# Fitting an antibody to a polar helix

How does an antibody grip a helix whose exposed face is acidic and polar? Such groups are comfortable in water, so a binder must replace the hydrogen bonds it displaces and make use of whatever nonpolar surface it finds. We meet this problem in a putative pterin-4-alpha-carbinolamine dehydratase from Chlorobiales.

Our target: MKTPLLSDSEIQQQLASLNGWTINGTVLEKKFSFVYKQGEPSPFMRGLFLVERIASLAEAADHHPDITLTYPAVTVQLTTHDSGGLTEKDFALAKRIDLIG

Our starting antibody: VH: DVQLQESGPSLVKPSQTLSLTCSVTGDSKVLQYVSWIRKFPGNRLEYMGYVTYGGSTYYNPSLKSRISITRDTSKNQYYLDLNSVTTEDTATYYCANNGLGYWGQGTLVTVSA VL: DIVLTQSPATLSVTPGNSVSLSCRASQSISKNLHWYQQKSHESPRLLIKFISELDSGIPSRFSGSGSGTDFTLSINSVETEDFGMYFCQQDKERPSTFGGGTKLEIK

A model of the two together, with the target as the first chain:
């Protein structure tokens, strides 16, 4: 049985508990940007560390985002393909990702 | 902190395109959806469609071949185009994020020869 | 499309009395039922979301109840500022639809 799609009002309610996520069609998306800071690893390396932490959460949830790593940024895109849109699974993982800090 | 305001013509002739603008002031990223809703004479409300901050759209099937909702990110403006209007399109038009309780003031558009 | 039927069409009340407005859906809409108020020459105002959750700043004399297909908006001790139109809205299924409204007027 497919996970039920969220309604537009349910999506808006769930977004209120998130930080910096946007809706693009059937995709819940966040871009993490990194700038050089003295005493810290490069933007690319800080992004890679974030990717590894997100991948661990995704594996534990058995729900996997598309993740794009570039030199200054990590972009995370969530959707539930089997359902054809956004479900509780997408928002649950996004909330855990926001807790990484 | 967020305000919406509709603008555009108050009178449109049949067969023309009705074009309205919704101007958003304040923190527009809070509005992940901007919807167009119209109220006909006789107090009937119709949900027309929306555009998301990311540019995705949804259109009521009753309007799908005639409606276009777009946005200009540089101006914080959202646009409604309704093609081939008839007198039955006479209504007060609102832009809104109705789920968060944000509504423009509404603009009455009359379609008349 | 899901049809929302509001009754009565007009409700006359003396300030200080309490009223209930009905909204019935043509099929189950779960908790996806919202209430709006619209006074003359004003835009709609969100009152209640998800059946019973008052929006910020809405007086506690407003309340909502119901489930499935039958929903009620209640106003305890109507005040003169409450007169106007009341609409229910569902967004369980697309397209989102509104009820035909109930006019609350002074008796």
């Amino acid at each position: 049985m497919k996970t039920p799609l969220l309604s537009d009002s349910e999506i808006q309610q769930q977004l209120a508990s998130l930080n910096g996520w946007t809706i693009n069609g059937t995709v819940l998306e966040k871009k993490f940007s990194f700038v050089y800071k003295q005493g810290e690893p490069s933007p690319f390396m800080r992004g890679l560390f974030l990717v590894e932490r997100i991948a661990s959460l995704a594996e534990a949830a058995d729900h996997h985002p598309d993740i794009t790593l570039t030199y200054p940024a990590v972009t995370v895109q969530l959707t539930t393909h089997d359902s054809g849109g956004l479900t509780e699974k997408d928002f649950a993982l996004a909330k855990r990702i926001d807790l990484i800090g | 902190d967020v305000q919406l305001q509709e603008s555009g013509p108050s009178l449109v002739k049949p067969s023309q395109t009705l074009s309205l603008t919704c101007s958003v002031t304040g923190d527009s990223k809070v509005l992940q959806y901007v919807s167009w809703i119209r109220k006909f004479p006789g107090n009937r409300l119709e949900y027309m469609g929306y555009v998301t901050y990311g540019g995705s759209t949804y259109y009521n099937p009753s309007l799908k071949s005639r409606i276009s909702i777009t946005r200009d990110t540089s101006k914080n403006q959202y646009y409604l185009d309704l093609n081939s209007v008839t007198t039955e399109d006479t209504a007060t038009y609102y832009c809104a994020n109705n789920g968060l309780g944000y509504w423009g003031q509404g603009t009455l558009v009359t379609v008349s020869a | 499309d899901i049809v929302l039927t509001q009754s009565p069409a007009t409700l006359s009340v003396t300030p200080g009395n309490s009223v209930s407005l009905s909204c019935r859906a043509s099929q189950s809409i779960s908790k996806n039922l919202h209430w709006y108020q619209q006074k003359s020459h004003e835009s709609p105002r969100l009152l209640i979301k998800f059946i019973s959750e008052l929006d910020s700043g809405i007086p506690s004399r407003f309340s909502g109840s119901g489930s499935g297909t039958d929903f009620t908006l209640s106003i305890n001790s109507v005040e003169t500022e409450d007169f106007g139109m009341y609409f229910c809205q569902q967004d369980k299924e697309r397209p989102s639809t509104f009820g035909g409204g109930t006019k609350l007027e002074i008796k």

Numbering runs sequentially along each chain. Antibody residues are marked heavy or light; all others belong to the target.

At the start, heavy Tyr33 and Tyr50 rest against the helix at Asp8, which forms a salt bridge with light Arg94. Light Asp91 hydrogen-bonds to Ser9, while heavy Gln32 and Ser56 reach the backbone of a neighbouring strand and loop.

Every structure and outcome here is a computer prediction, with nothing measured. Each variant is compared with the reference, the best design so far.

## 1. Heavy 31, light 32 and 93

We begin with heavy Leu31→Arg, light Asn32→His and light Glu93→Lys, and the variant scores far below the reference. Only light Asn32 has a steady contact beforehand, a hydrogen bond to Ser7. Afterwards the model cannot place the antibody reliably, and no single swap can be blamed.

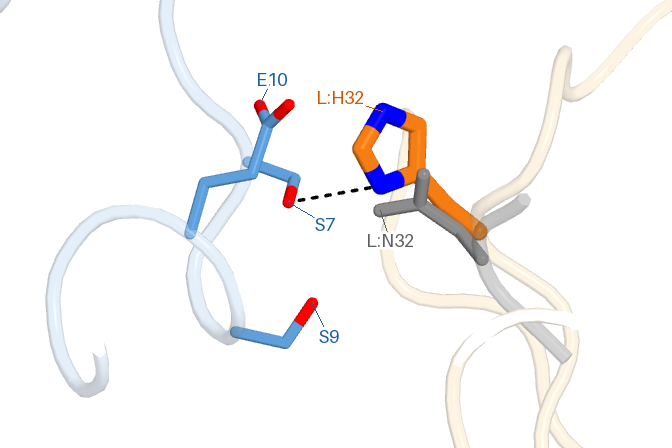
Light Asn32→His near Ser7, Ser9 and Glu10, with the old side chain gray, the new one orange and the target blue. Here and below, any dashes link polar atoms that lie close in one sampled model; only those that persist from model to model count as bonds in the text.

## 2. Heavy 33 and 98

Heavy Tyr33→Leu with heavy Asn98→Leu is predicted to be severely damaging. The tyrosine lies against Asp8 and Gln12, whereas the asparagine has no lasting contact. No dependable arrangement remains, and suspicion falls on the lost ring.

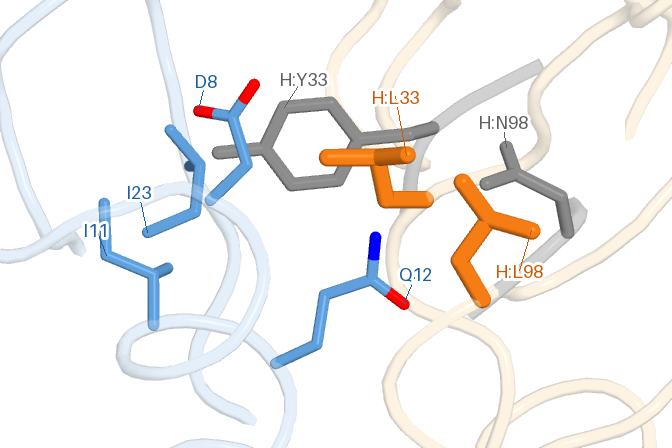
Heavy Tyr33→Leu and Asn98→Leu with Asp8, Ile11, Gln12 and Ile23.

## 3. Light 50

Light Phe50→Glu, alone, is predicted to be strongly deleterious. This CDR-L2 ring covers Ser9, Glu10 and Gln13; with glutamate, the docking becomes uncertain. We probably pay twice, removing a broad packing surface and bringing negative charge near Glu10.

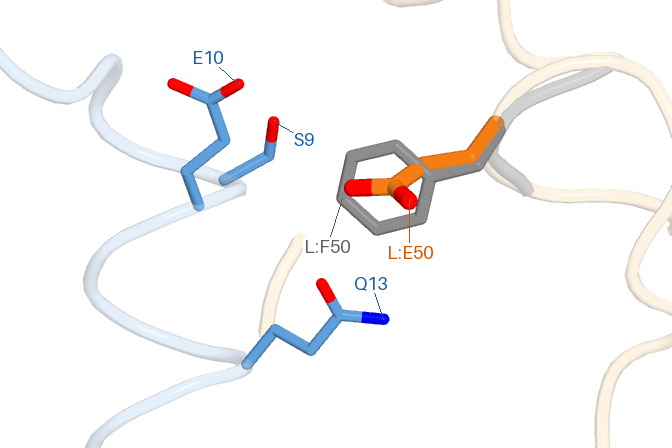
Light Phe50→Glu laid onto the reference pose, beside Ser9, Glu10 and Gln13.

## 4. Heavy 32 and 33

With heavy Gln32→Leu and Tyr33→Phe, the antibody is much less likely to bind, by the model. The glutamine touches Leu15 and Thr22 and hydrogen-bonds to the Ile23 backbone. Both swaps strip polar groups from CDR-H1, and either might explain why no clear binding mode emerges.

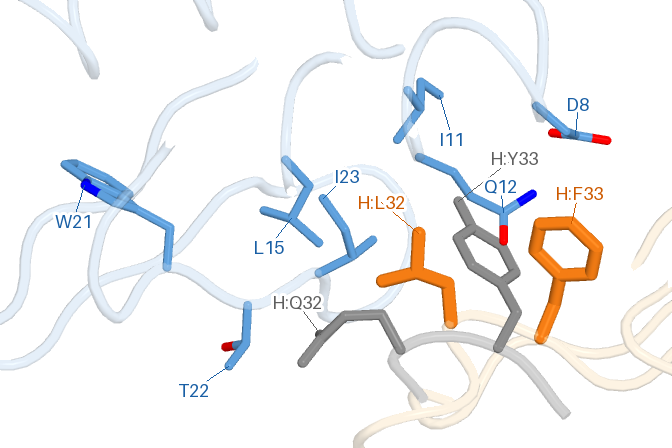
Heavy Gln32→Leu and Tyr33→Phe among Asp8, Gln12, Leu15, Thr22 and Ile23.

## 5. Heavy 31, light 30 and 32

Heavy Leu31→Arg, light Ser30→Lys and light Asn32→His together underperform badly in silico. As in variant 1, the only direct contact at stake is with Ser7, and the placement turns unreliable. Added positive charge is apparently not enough, even against an acidic helix.

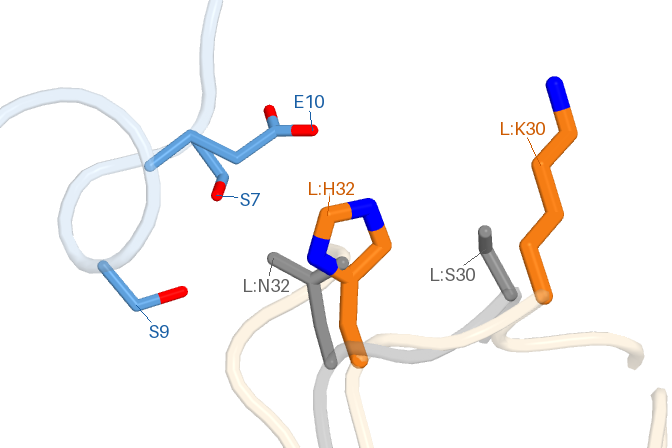
Light Asn32→His and Ser30→Lys near Ser7, Ser9 and Glu10.

## 6. Heavy 33

Heavy Tyr33→Leu by itself scores below the reference. This swap suffices to unsettle the complex, though the drop is smaller than in variant 2. A shorter, branched side chain probably cannot span Asp8 and Gln12 as the flat ring does.

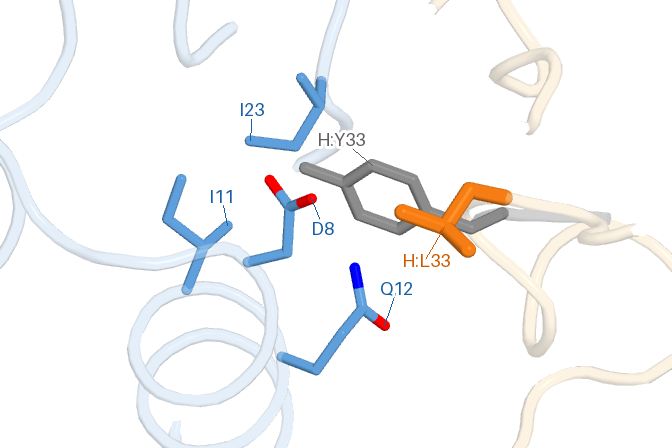
Heavy Tyr33→Leu facing Asp8, Ile11, Gln12 and Ile23.

## 7. Heavy 31 and 50

Heavy Leu31→Arg with heavy Tyr50→Phe is predicted to be advantageous, and both swaps enter the reference. Yet the arginine finds no steady partner, and the phenylalanine only grazes Asp8, where tyrosine packed.

Look at their neighbours. Heavy Tyr33 now hydrogen-bonds to Asp8, heavy Thr52 bonds to the Ile23 backbone, and heavy Lys29 meets Ala16. Heavy Gln32 gives up Leu15, Thr22 and Ile23. The gain may come from this resettling, though we cannot credit either swap alone.

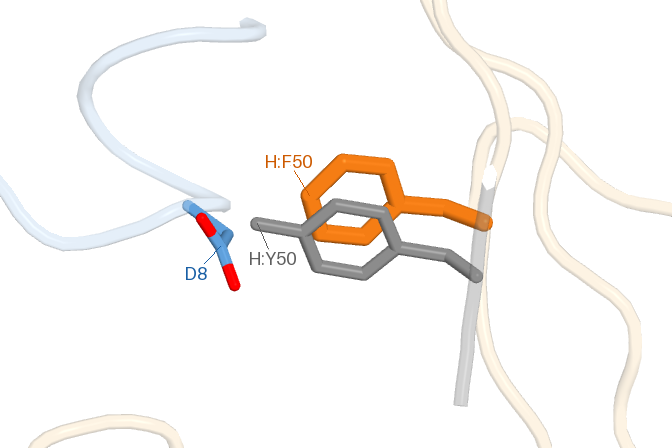
Heavy Tyr50→Phe beside Asp8.

## 8. Heavy 56 and 98, light 31

Next come heavy Ser56→Phe, heavy Asn98→Lys and light Lys31→Tyr, which score far below the reference. Phenylalanine rests on Gly25 but cannot make serine's hydrogen bond to its backbone. The new lysine merely brushes Gln12 and Ala16, and the new tyrosine has no steady contact. Heavy Tyr33 gains packing but loses its bond to Asp8, suggesting that extra packing poorly replaces these polar links.

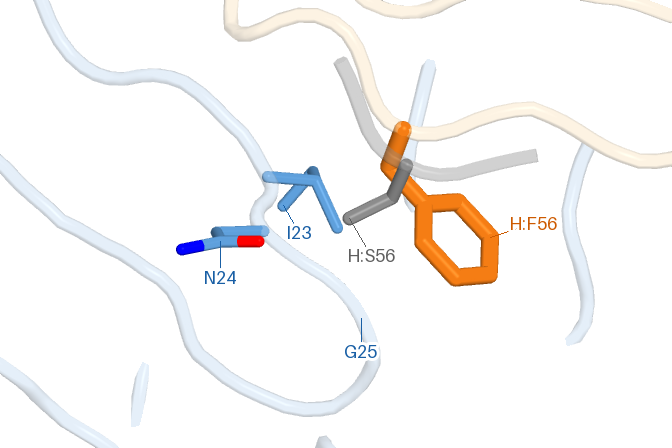
Heavy Ser56→Phe near Ile23, Asn24 and Gly25.

## 9. Heavy 34 and 58, light 32

The combination of heavy Val34→Trp, heavy Tyr58→Phe and light Asn32→His outperforms the reference in silico and replaces it. Neither heavy position contacts the target steadily, before or after, while the histidine trades a hydrogen bond to Ser7 for packing.

Heavy Arg31 now reaches Thr22, and heavy Gln32 packs against Gln12 and bonds to its backbone. Heavy Lys29 leaves Ala16, and light His34 loses a bond to Ser9. The benefit may be indirect, perhaps through tryptophan reshaping CDR-H1. Notice that the reference now holds both swaps shared by variants 1 and 5: their companions or context apparently matter.

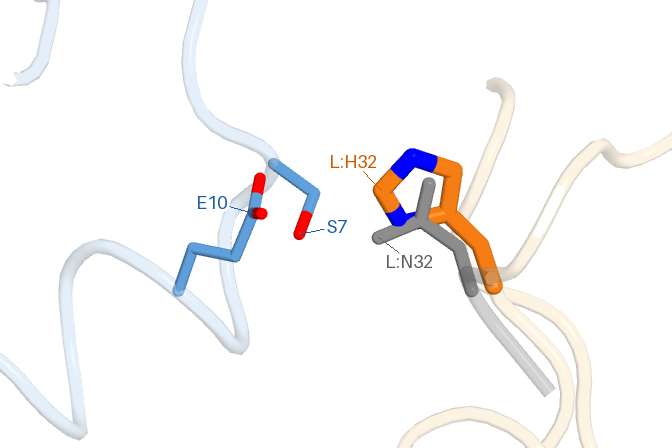
Light Asn32→His beside Ser7 and Glu10.

## 10. Heavy 30 and 33, light 50

Heavy Val30→Thr, heavy Tyr33→His and light Phe50→Leu are predicted to be highly deleterious together. The valine touches Ala16, the phenylalanine covers Ser9 and Glu10, and the tyrosine bonds to Asp8 while reaching Ile11, Gln12, Leu15 and Ile23. Shrinking both rings plausibly explains why the model finds no convincing fit.

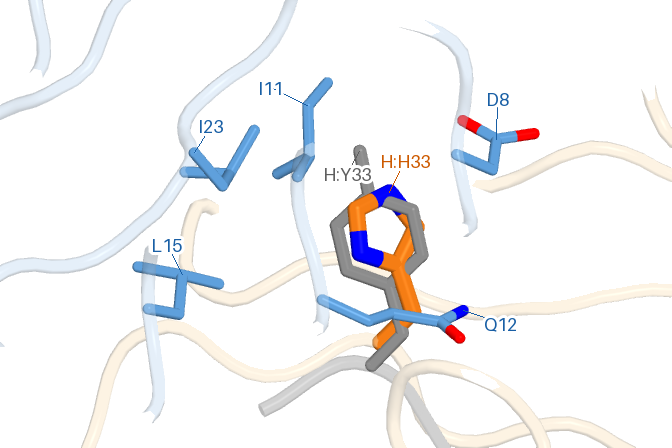
Heavy Tyr33→His laid onto the reference pose, among Asp8, Ile11, Gln12, Leu15 and Ile23.

## 11. Heavy 56, light 91

Pairing heavy Ser56→Leu with light Asp91→His makes binding far less likely, by the model. The serine bonds to the Gly25 backbone, and the aspartate to Ser9's side chain and backbone. A carboxylate suits the start of a helix, where backbone NH groups lie exposed. Disturbing either anchor could explain the unresolved docking.

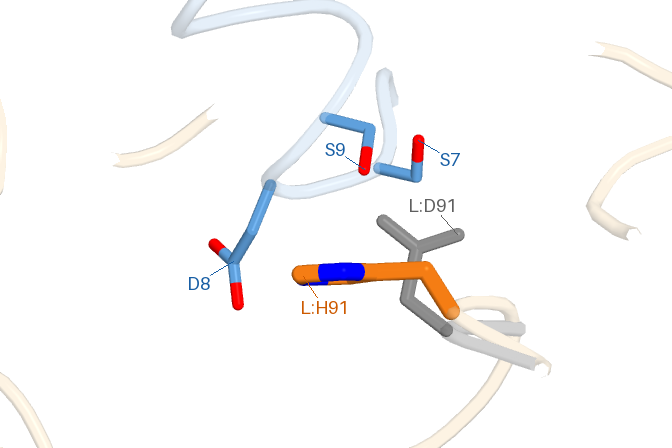
Light Asp91→His laid onto the reference pose, near Ser7, Asp8 and Ser9.

## 12. Heavy 98

Heavy Asn98→Leu, alone, is predicted to be beneficial, and we carry it forward. Both side chains only skim Gln12 from CDR-H3, so the contacts do not explain the gain. Still, a swap from the low-scoring variant 2 helps on this reference, where heavy Tyr33 is intact.

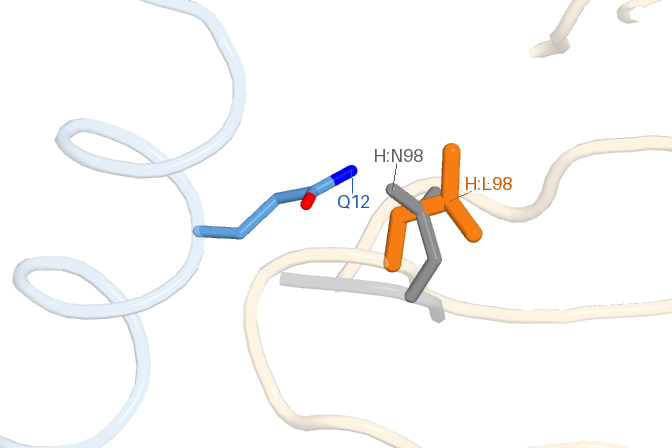
Heavy Asn98→Leu next to Gln12.

## 13. Heavy 33 and 97, light 91

A variant carrying heavy Tyr33→Asn, heavy Asn97→Val and light Asp91→Leu underperforms by a wide margin in silico. It disturbs the hydrogen bonds to Asp8 and Ser9 and the asparagine's packing against Gln12. No trustworthy complex results, and we cannot apportion the damage.

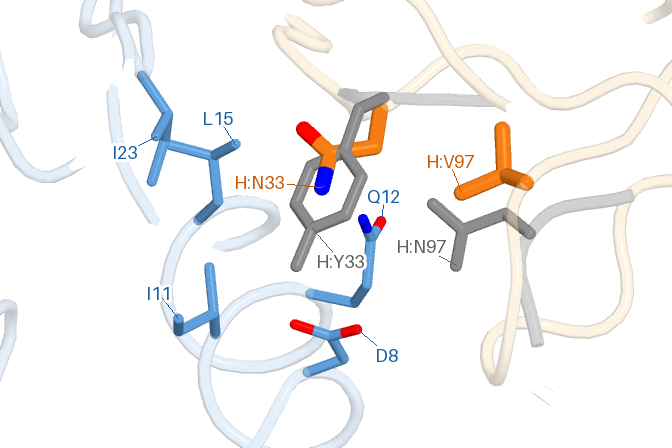
Heavy Tyr33→Asn and Asn97→Val with Asp8, Ile11, Gln12, Leu15 and Ile23.

## 14. Heavy 29 and 52

Heavy Lys29→Ser with heavy Thr52→Val scores below the reference. Serine forfeits faint contacts with Asn19 and Gly20. Valine, shaped like threonine, still packs against Ile23 but cannot bond to its backbone, and heavy Tyr53 slips off Thr22. The missing hydroxyl is the likelier cause, though it is not tested alone.

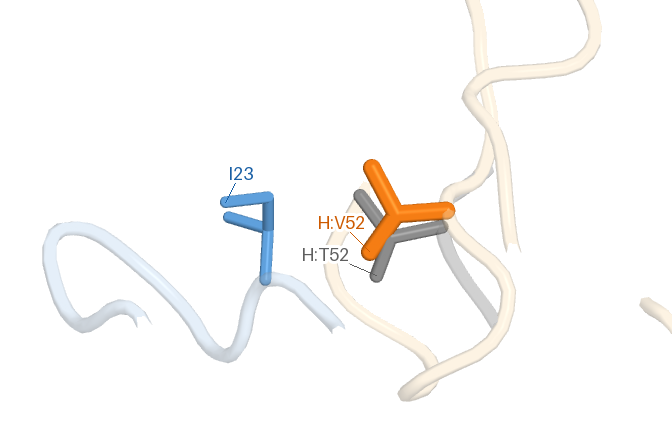
Heavy Thr52→Val against Ile23.

## 15. Heavy 98, light 49

Reverting heavy Leu98→Asn alongside light Lys49→Tyr is predicted to be very damaging. The leucine lightly touches Gln12, and the framework lysine Gln13. Earlier references dock well with that asparagine, so the now uncertain placement may owe more to losing the lysine or adding tyrosine's bulk.

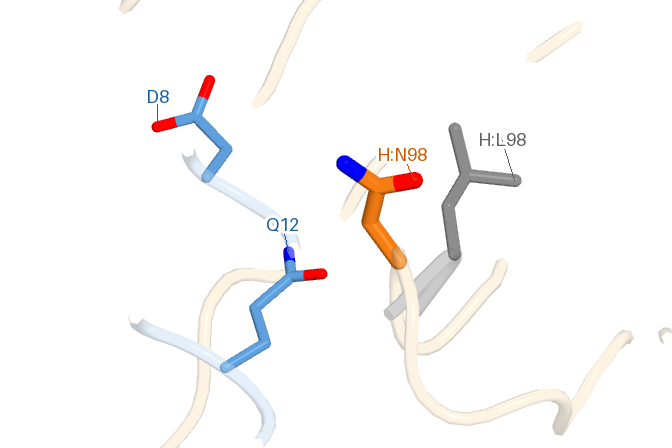
Heavy Leu98→Asn near Asp8 and Gln12.

## 16. Heavy 33

On its own, heavy Tyr33→Asn scores far below the reference. The hydrogen bonds to Asp8's side chain and backbone disappear, and asparagine makes only glancing contact with Ile11, Gln12, Leu15 and Ile23. Heavy Leu100 also loses Gln12. Polarity without tyrosine's reach seems to serve no better than leucine's nonpolar bulk.

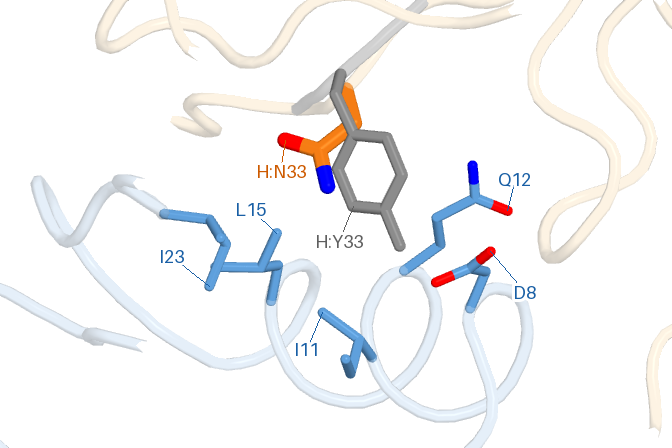
Heavy Tyr33→Asn among Asp8, Ile11, Gln12, Leu15 and Ile23.

## What this target wants

The best design is variant 12, which scores far above the start and has a confidently predicted interface. It carries heavy Leu31→Arg, Val34→Trp, Tyr50→Phe, Tyr58→Phe and Asn98→Leu, plus light Asn32→His.

Its sequence: VH: DVQLQESGPSLVKPSQTLSLTCSVTGDSKVRQYWSWIRKFPGNRLEYMGFVTYGGSTFYNPSLKSRISITRDTSKNQYYLDLNSVTTEDTATYYCANLGLGYWGQGTLVTVSA VL: DIVLTQSPATLSVTPGNSVSLSCRASQSISKHLHWYQQKSHESPRLLIKFISELDSGIPSRFSGSGSGTDFTLSINSVETEDFGMYFCQQDKERPSTFGGGTKLEIK

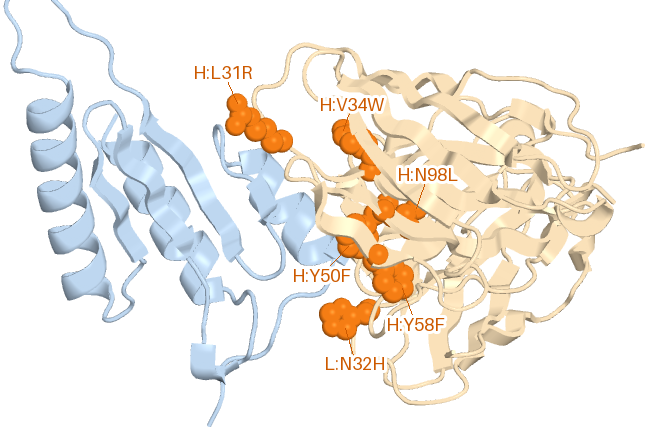
The final complex, with the target pale blue, the antibody pale orange and side chains that differ from the start as orange spheres.

The predictions favor tyrosine at heavy 33, bonding to Asp8 while covering Ile11, Gln12 and Leu15, and a nonpolar ring at light 50 over Ser9, Glu10 and Gln13. Around these they retain light Asp91 for Ser9, light Arg94 for Asp8, and small hydroxyl side chains at heavy 52 and 56 for the Ile23 and Gly25 backbone, although none of these is tested singly. Heavy Gln32, Asn97, Gly99 and Leu100 enclose Gln12, and leucine is preferred to asparagine at heavy 98.

They disfavor shrinking those rings, placing an acid near Glu10, and trading hydrogen-bonding anchors for greasy side chains. The predicted gains come from positions with modest contact or none, while the central anchors stay in place.